# Designing a minibinder for an Acetobacter CobE/GbiG protein

The target is a CobE/GbiG C-terminal domain-containing protein from Acetobacter, possibly just one domain of it. The binder has 90 residues. All structures and binding effects here are inferred by computation, not observed.

Target sequence: MSVVGMGWCSIACASDAAGFIRQAVRESGATTLTRLAVPGFRQGDRFPELVAAALEIPVFWVPENALQAVQAICQTISQKSLQKNGFAAVAEGCALAGAGSGAWLRAPRQTYAGITCAVAEGEGVE

Starting binder: NLFRFASPEQQRAFNRVYERQFRELKRAVKAGMSLEELAELKLRMREEFLREMRAAGVSERDAGRAENYIAAIFNRLIRFLLSGDDDDDQ

Structure prediction before any mutation:
């Protein structure tokens, strides 16, 4: 299953995010998109639900322990991300955690218009 | 070997690329390459690795999982050196 992980800032808009993610998924070679994986520590923010609705997929809120468990295999290291929340690559970590067993990155972190995404492939979560 | 491939030829291709890239990355970190430059280097290494695996007939899935293994080692090396206490270790 292919999963997109997403980060966002206050200037992001849902239509830009959906368009960017569709393009990133296509360019990654993924044939399906199963879920939008986002950090669980951002629960309460409605932005991921707006993006997921536009993409017609469910949101998966990645628990902090699952995000921590995949940090070692993320491609991107960001000092800002590491300093602020202890996670170097939130979008990549969310994609890998959301893709589950045997997960690997199809596309490392990409950024557009205040949106960060990454695409992972895996066997799914139980 | 922590990662087994379908053939000895694939295993040799993996070992050759991994050993070359590990040495290259270690040299770059010790030379004081910035975090942004290291991130760009890692992206180039990823593309080169995936290209070499494809040339050796490695499946997309096996190549992606092997790249995860490399990423974990490379990330640990970078994080260790960013802690600032590696100059006299080694």
């Amino acid at each position: 299953m292919s999963v997109v992980g997403m980060g966002w800032c206050s200037i992001a808009c849902a239509s830009d995010a959906a368009g960017f993610i569709r393009q990133a998924v296509r360019e990654s070679g993924a044939t399906t998109l199963t879920r939008l994986a986002v950090p669980g520590f951002r629960q309460g923010d409605r932005f991921p639900e707006l993006v997921a609705a536009a993409l017609e997929i469910p949101v998966f809120w990645v628990p902090e322990n699952a995000l921590q468990a995949v940090q070692a295999i993320c491609q991107t290291i960001s000092q800002k991300s590491l300093q602020k929340n202890g996670f170097a690559a939130v979008a990549e970590g969310c994609a890998l955690a959301g893709a589950g067993s045997g997960a690997w990155l199809r596309a490392p972190r990409q950024t557009y218009a205040g949106i960060t995404c990454a695409v992972a492939e895996g066997e799914g979560v139980e | 070997n922590l990662f087994r491939f379908a053939s000895p030829e694939q295993q040799r291709a993996f070992n050759r690329v991994y050993e070359r890239q590990f040495r290259e990355l270690k040299r770059a970190v010790k030379a004081g390459m910035s975090l942004e430059e290291l991130a760009e280097l890692k992206l180039r290494m990823r593309e080169e690795f995936l290209r070499e695996m494809r040339a050796a007939g490695v499946s997309e899935r096996d190549a992606g999982r092997a790249e995860n293994y490399i990423a974990a080692i490379f990330n640990r090396l970078i994080r260790f050196l960013l802690s600032g206490d590696d100059d006299d270790d080694q």

The site comprises target residues 71 to 79 and 102 to 108, both including strand and loop, with A88 and E123 nearby. Binder helices 2 and 3 face it. Each round modifies the current lead, the best design so far.

## Binder helices 3 and 1

Round 1. What does R to L at position 79 do? This helix 3 arginine has no steady target contact.

Result: The substitution is predicted to be neutral and is dropped. Leucine only grazes target I77, probably burying too little surface to matter.

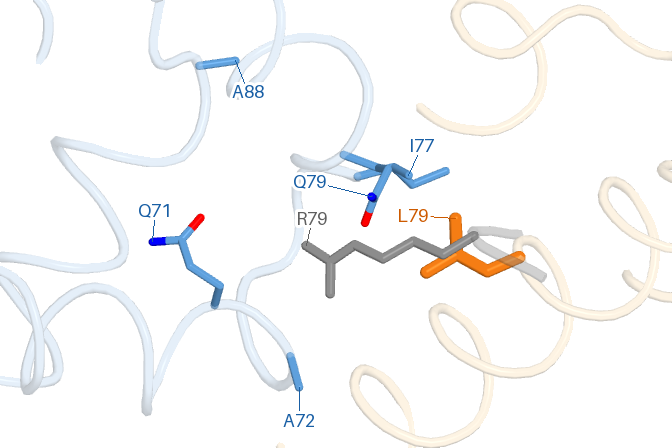
R to L at binder position 79 near target I77, with the old side chain gray, the new one orange and target residues blue. Throughout, dashed lines are the polar contacts of just the one model drawn; the text counts only contacts that most of the models share.

Round 2. How does Y to Q at position 18 fare? This helix 1 tyrosine makes no lasting contact with the target.

Result: The variant outperforms the starting design in silico by a wide margin and becomes the current lead. Glutamine makes no lasting contact either, so the contacts do not explain the gain.

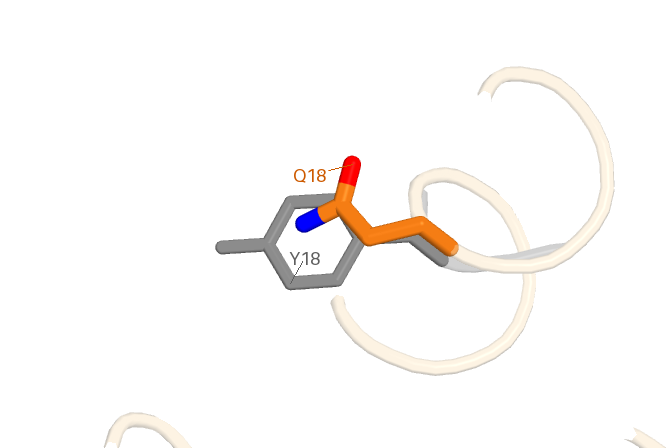
Y to Q at binder position 18, with no target residue close enough to draw.

## The face formed by helices 2 and 3

Round 3. What follows from K to V at position 42, E to L at 60, R to Q at 61 and R to E at 79? Binder K42 hydrogen-bonds with target Q75 through backbone atoms. Binder E60 rests on target W104 and pairs with R106, binder R61 pairs with target E123, and binder R79 has no steady partner.

Result: The set is predicted to be strongly deleterious and is discarded. No reliable pose emerges. Removing charge pairs and putting a poor helix former, valine, at 42 may contribute, but the effects cannot be separated.

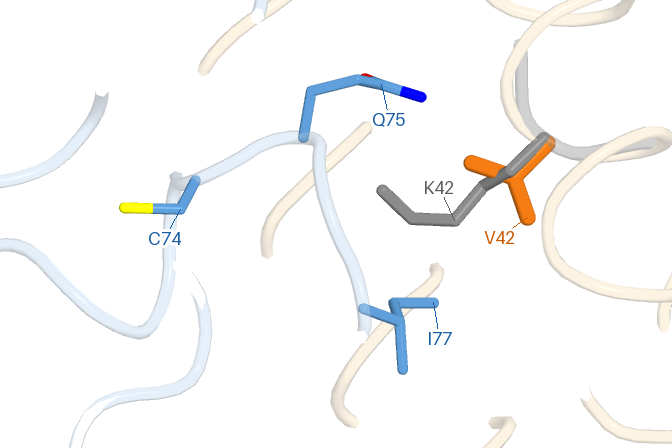
K to V at binder position 42, overlaid on the earlier pose near target C74, Q75 and I77.

Round 4. What about L to Q at position 35, N to I at 68, N to W at 75 and L to Q at 82? Binder L35 lies against target I77 and Q79. Binder N68 touches target I73 and W104 and bonds to the A103 backbone, while binder N75 bonds to the target backbone at A72 and C74. Binder L82 has no steady contact.

Result: The variant is expected to be a far weaker binder and is dropped. Its placement is uncertain. Isoleucine and tryptophan cannot reproduce an amide's hydrogen bonding, which may be part of the cause.

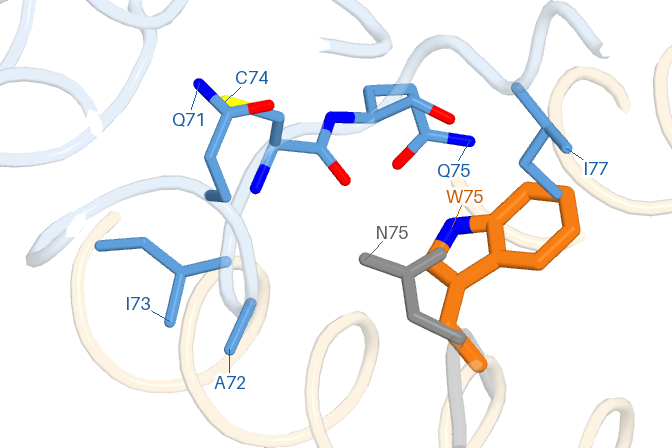
N to W at binder position 75, overlaid on the earlier pose near target A72 and C74.

Round 5. How do K to E at position 42, R to N at 46, E to D at 67 and N to K at 75 combine? Binder K42 and N75 bond to the target backbone, and binder E67 skims target Q75. Binder R46 lies on target Q75 and P108 and bonds to the L105 backbone.

Result: This set badly underperforms in silico and is discarded. The pose changes: binder E42 meets target C9 and S10, binder K75 touches target S10, and binder D67 lies on target F41 and pairs with target R42, which binder N46 grazes. These contacts apparently cannot replace the original network.

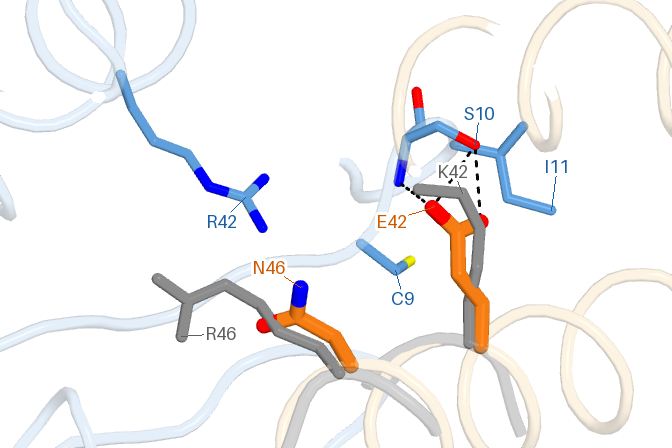
K to E at binder position 42 and R to N at 46 near target C9, S10 and R42, with the old binder overlaid on the new pose.

Round 6. What comes of L to K at position 35, R to Q at 46, N to L at 68 and N to Q at 75? Binder L35 touches target I77 and Q79, while binder R46, N68 and N75 bond to the target backbone.

Result: A much weaker binder is expected, so the current lead stays. No dependable pose is found. Backbone hydrogen bonds plausibly require particular side-chain lengths, though no single substitution can be blamed.

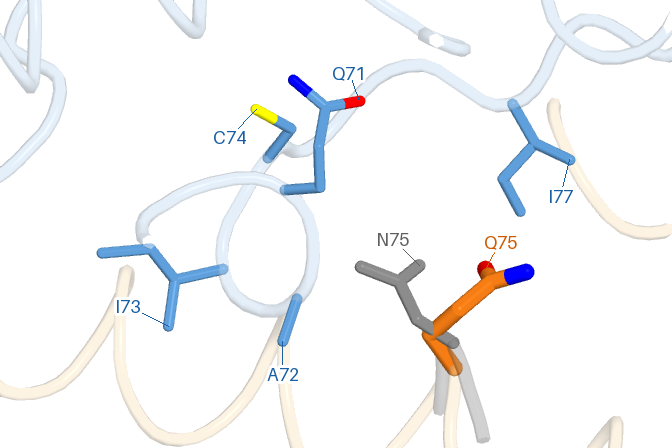
N to Q at binder position 75, overlaid on the earlier pose near target A72 and C74.

Round 7. What happens with L to R at position 2, E to R at 47, E to H at 67 and A to L at 71? Binder L2, in a loop, and E47, in helix 2, lack steady contacts. In helix 3, E67 skims target Q75 and A71 touches target I73.

Result: The set is predicted to be beneficial and becomes the current lead. Binder L71 reaches target I73, C74 and Q75, H67 only brushes that glutamine, and neither arginine engages. Binder N68 loses target W104, and binder I78 loses target I77. Fuller packing by leucine may help, but it is not tested alone.

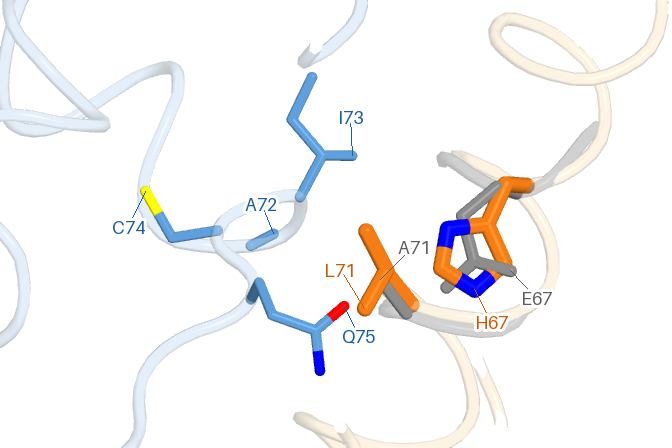
A to L at binder position 71 and E to H at 67, near target I73, C74 and Q75.

## Around target E123 and I77

Round 8. What does R to Q at position 61 do alone? This helix 3 arginine forms a salt bridge with target E123.

Result: The predicted effect is neutral, and arginine stays. Glutamine gives up the bridge and just brushes target W104, suggesting that this charge pair contributes little.

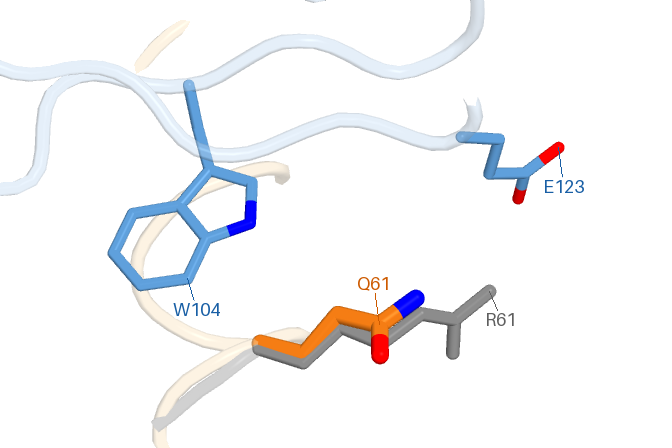
R to Q at binder position 61, near target W104 and E123.

Round 9. How does L to H at position 35 compare? This helix 2 leucine lies against target I77, S78 and Q79.

Result: The variant matches the current lead in silico and is not kept. Histidine retains only target Q79, and binder L71 loses target C74. The lost packing seems dispensable.

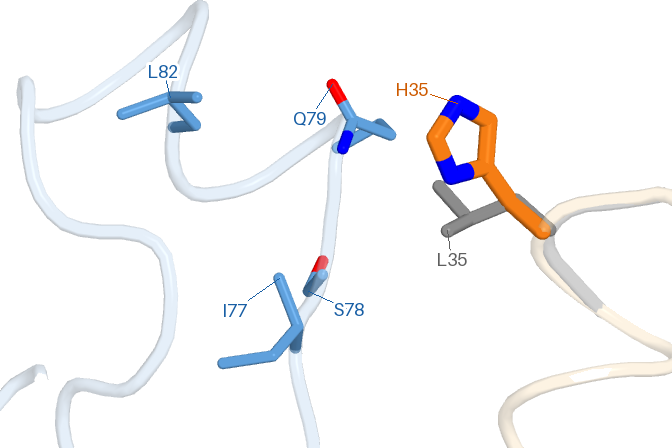
L to H at binder position 35, near target I77, S78 and Q79.

Round 10. What about A to N at position 39? This helix 2 alanine has no steady target contact.

Result: The variant is expected to be a stronger binder and becomes the current lead. Asparagine settles against target T76 and bonds to the I77 backbone, while binder I78 regains target I77. The amide probably satisfies an exposed backbone group on this strand, which alanine's methyl cannot do.

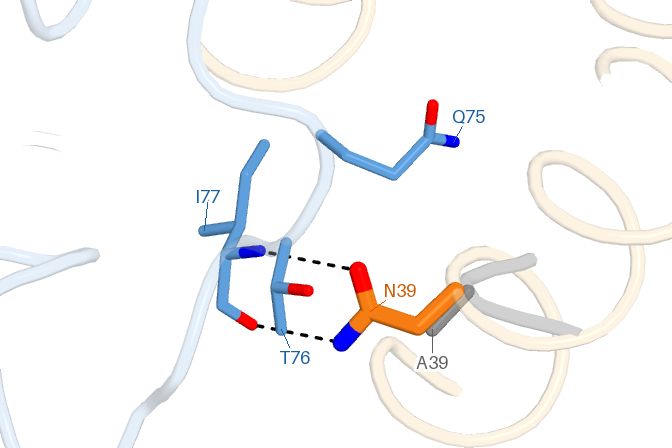
A to N at binder position 39, near target T76 and I77.

## Along the target's strands and loops

Round 11. What is the effect of R to Q at position 65? This helix 3 arginine rests on target W104.

Result: The substitution is predicted to be neutral and is set aside. Glutamine keeps that contact and bonds to the target G102 backbone, perhaps merely replacing a bond to water.

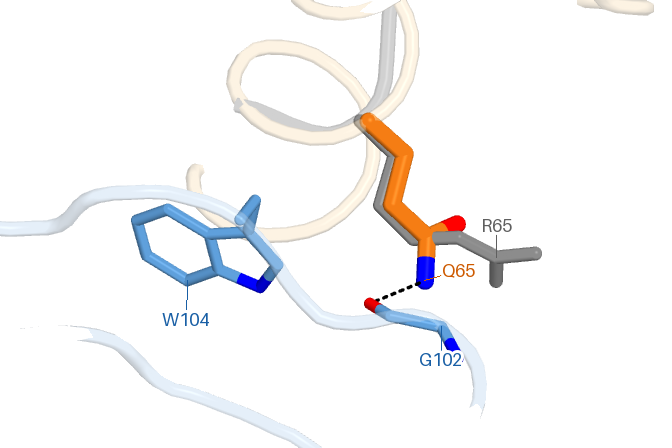
R to Q at binder position 65, near target G102 and W104.

Round 12. How does R to K at position 79 fare? The binder's arginine now touches target Q71.

Result: The two designs perform alike in silico, so arginine remains. Lysine has no steady contact. As with leucine earlier, this position appears to matter little.

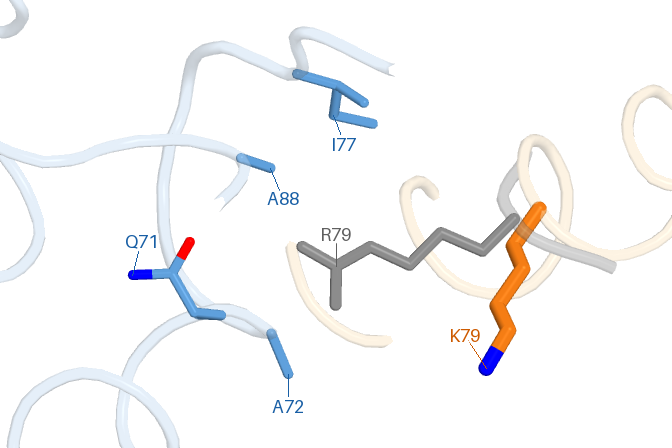
R to K at binder position 79, near target Q71 and I77.

Round 13. What follows from R to S at position 46? This helix 2 arginine lies on target Q75 and P108 and bonds to the backbone of L105 and R106.

Result: The substitution is predicted to be severely deleterious and is dropped. Serine only grazes target Q75. Binder N39 also loses target T76, binder K42 a bond to target Q75, and binder R65 its contact with target W104. Arginine's reach and hydrogen-bond donors likely anchor the wider interface, fitting the poor showing of the sets containing the shorter asparagine or glutamine here.

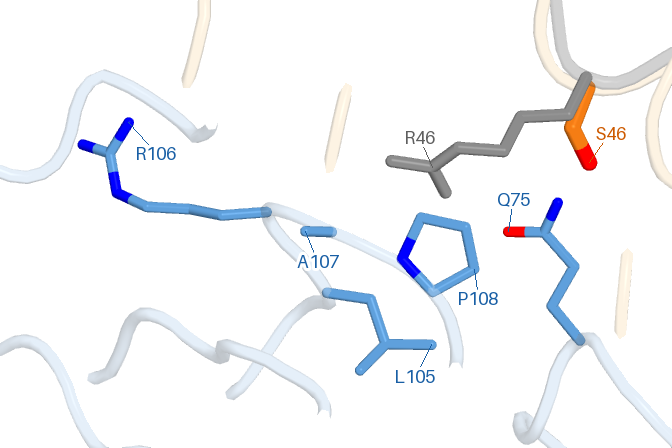
R to S at binder position 46, near target Q75, L105, R106 and P108.

Round 14. What does L to F at position 43 do? This helix 2 leucine sits against target Q75 and P108.

Result: Predicted binding is about unchanged, and leucine stays. Phenylalanine keeps both partners, though binder N39 and N75 stop packing against target T76 and I77, respectively. Either hydrophobic side chain seems adequate.

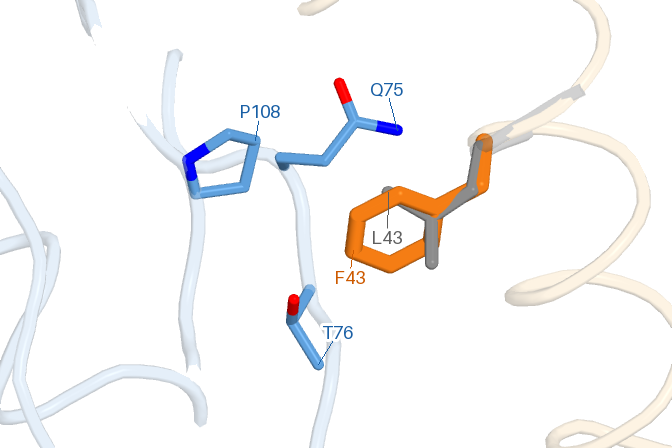
L to F at binder position 43, near target Q75 and P108.

Round 15. How do N to I at position 39, R to A at 61, N to D at 68 and N to E at 75 combine? Binder R61 pairs with target E123. The binder's asparagines bond to the target backbone: N39 at I77, N68 at A103, and N75 at A72 and C74.

Result: The variant underperforms heavily in silico and is discarded. It has no trustworthy pose. Neither isoleucine nor a charged carboxylate can donate a side-chain hydrogen bond, a plausible but unisolated cause.

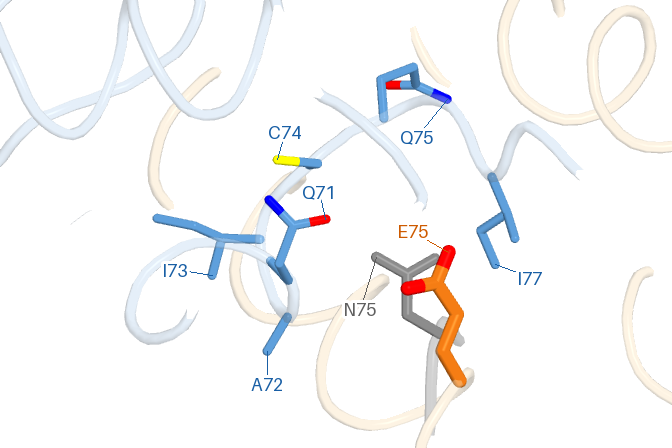
N to E at binder position 75, overlaid on the earlier pose near target A72 and C74.

Round 16. What about R to S at position 65? The binder's arginine lies against target W104.

Result: A neutral effect is predicted, and the current lead stands. Serine scarcely reaches the tryptophan. Together with the glutamine variant, this suggests that position 65 contributes little.

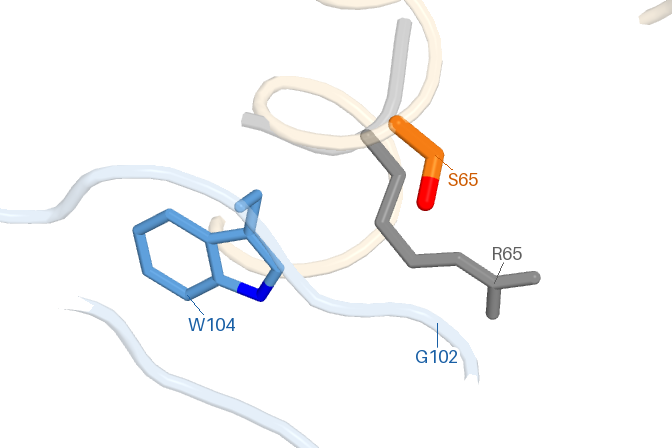
R to S at binder position 65, near target G102 and W104.

## What this target wants from a binder

The best design comes from round 10 and carries the substitutions of rounds 2, 7 and 10. It far outperforms the start in silico, with a confidently predicted interface.

Best binder: NRFRFASPEQQRAFNRVQERQFRELKRAVKAGMSLEELNELKLRMRREFLREMRAAGVSERDAGRAHNYILAIFNRLIRFLLSGDDDDDQ

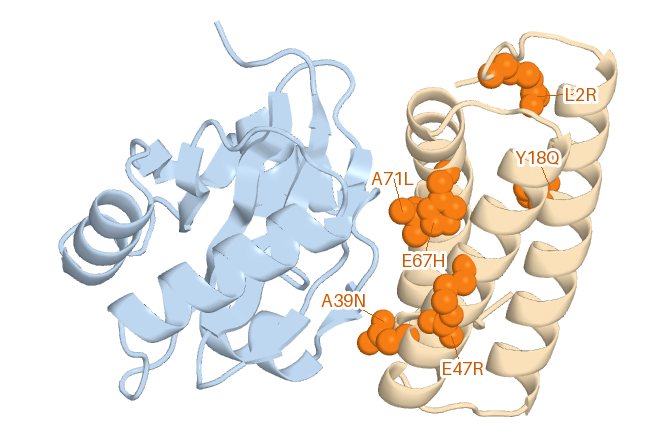
The final complex, with the target pale blue, the binder pale orange and side chains that differ from the start as orange spheres.

The predictions favor a binder that hydrogen-bonds to the target's exposed backbone. The clearest evidence supports a long arginine at binder position 46, reaching target L105 and R106, and an asparagine at 39, reaching target I77. Binder K42, N68 and N75 extend this network, and binder E60 pairs with target R106, but these are changed only in groups.

Around them, the predictions accept leucine or phenylalanine at binder position 43, and favor the set that includes leucine at 71. Glutamine at 18 is favored for reasons the contacts do not reveal. Binder positions 35, 61, 65 and 79 tolerate the single substitutions tried. The predictions argue against shortening binder R46 or replacing several backbone-bonding residues at once.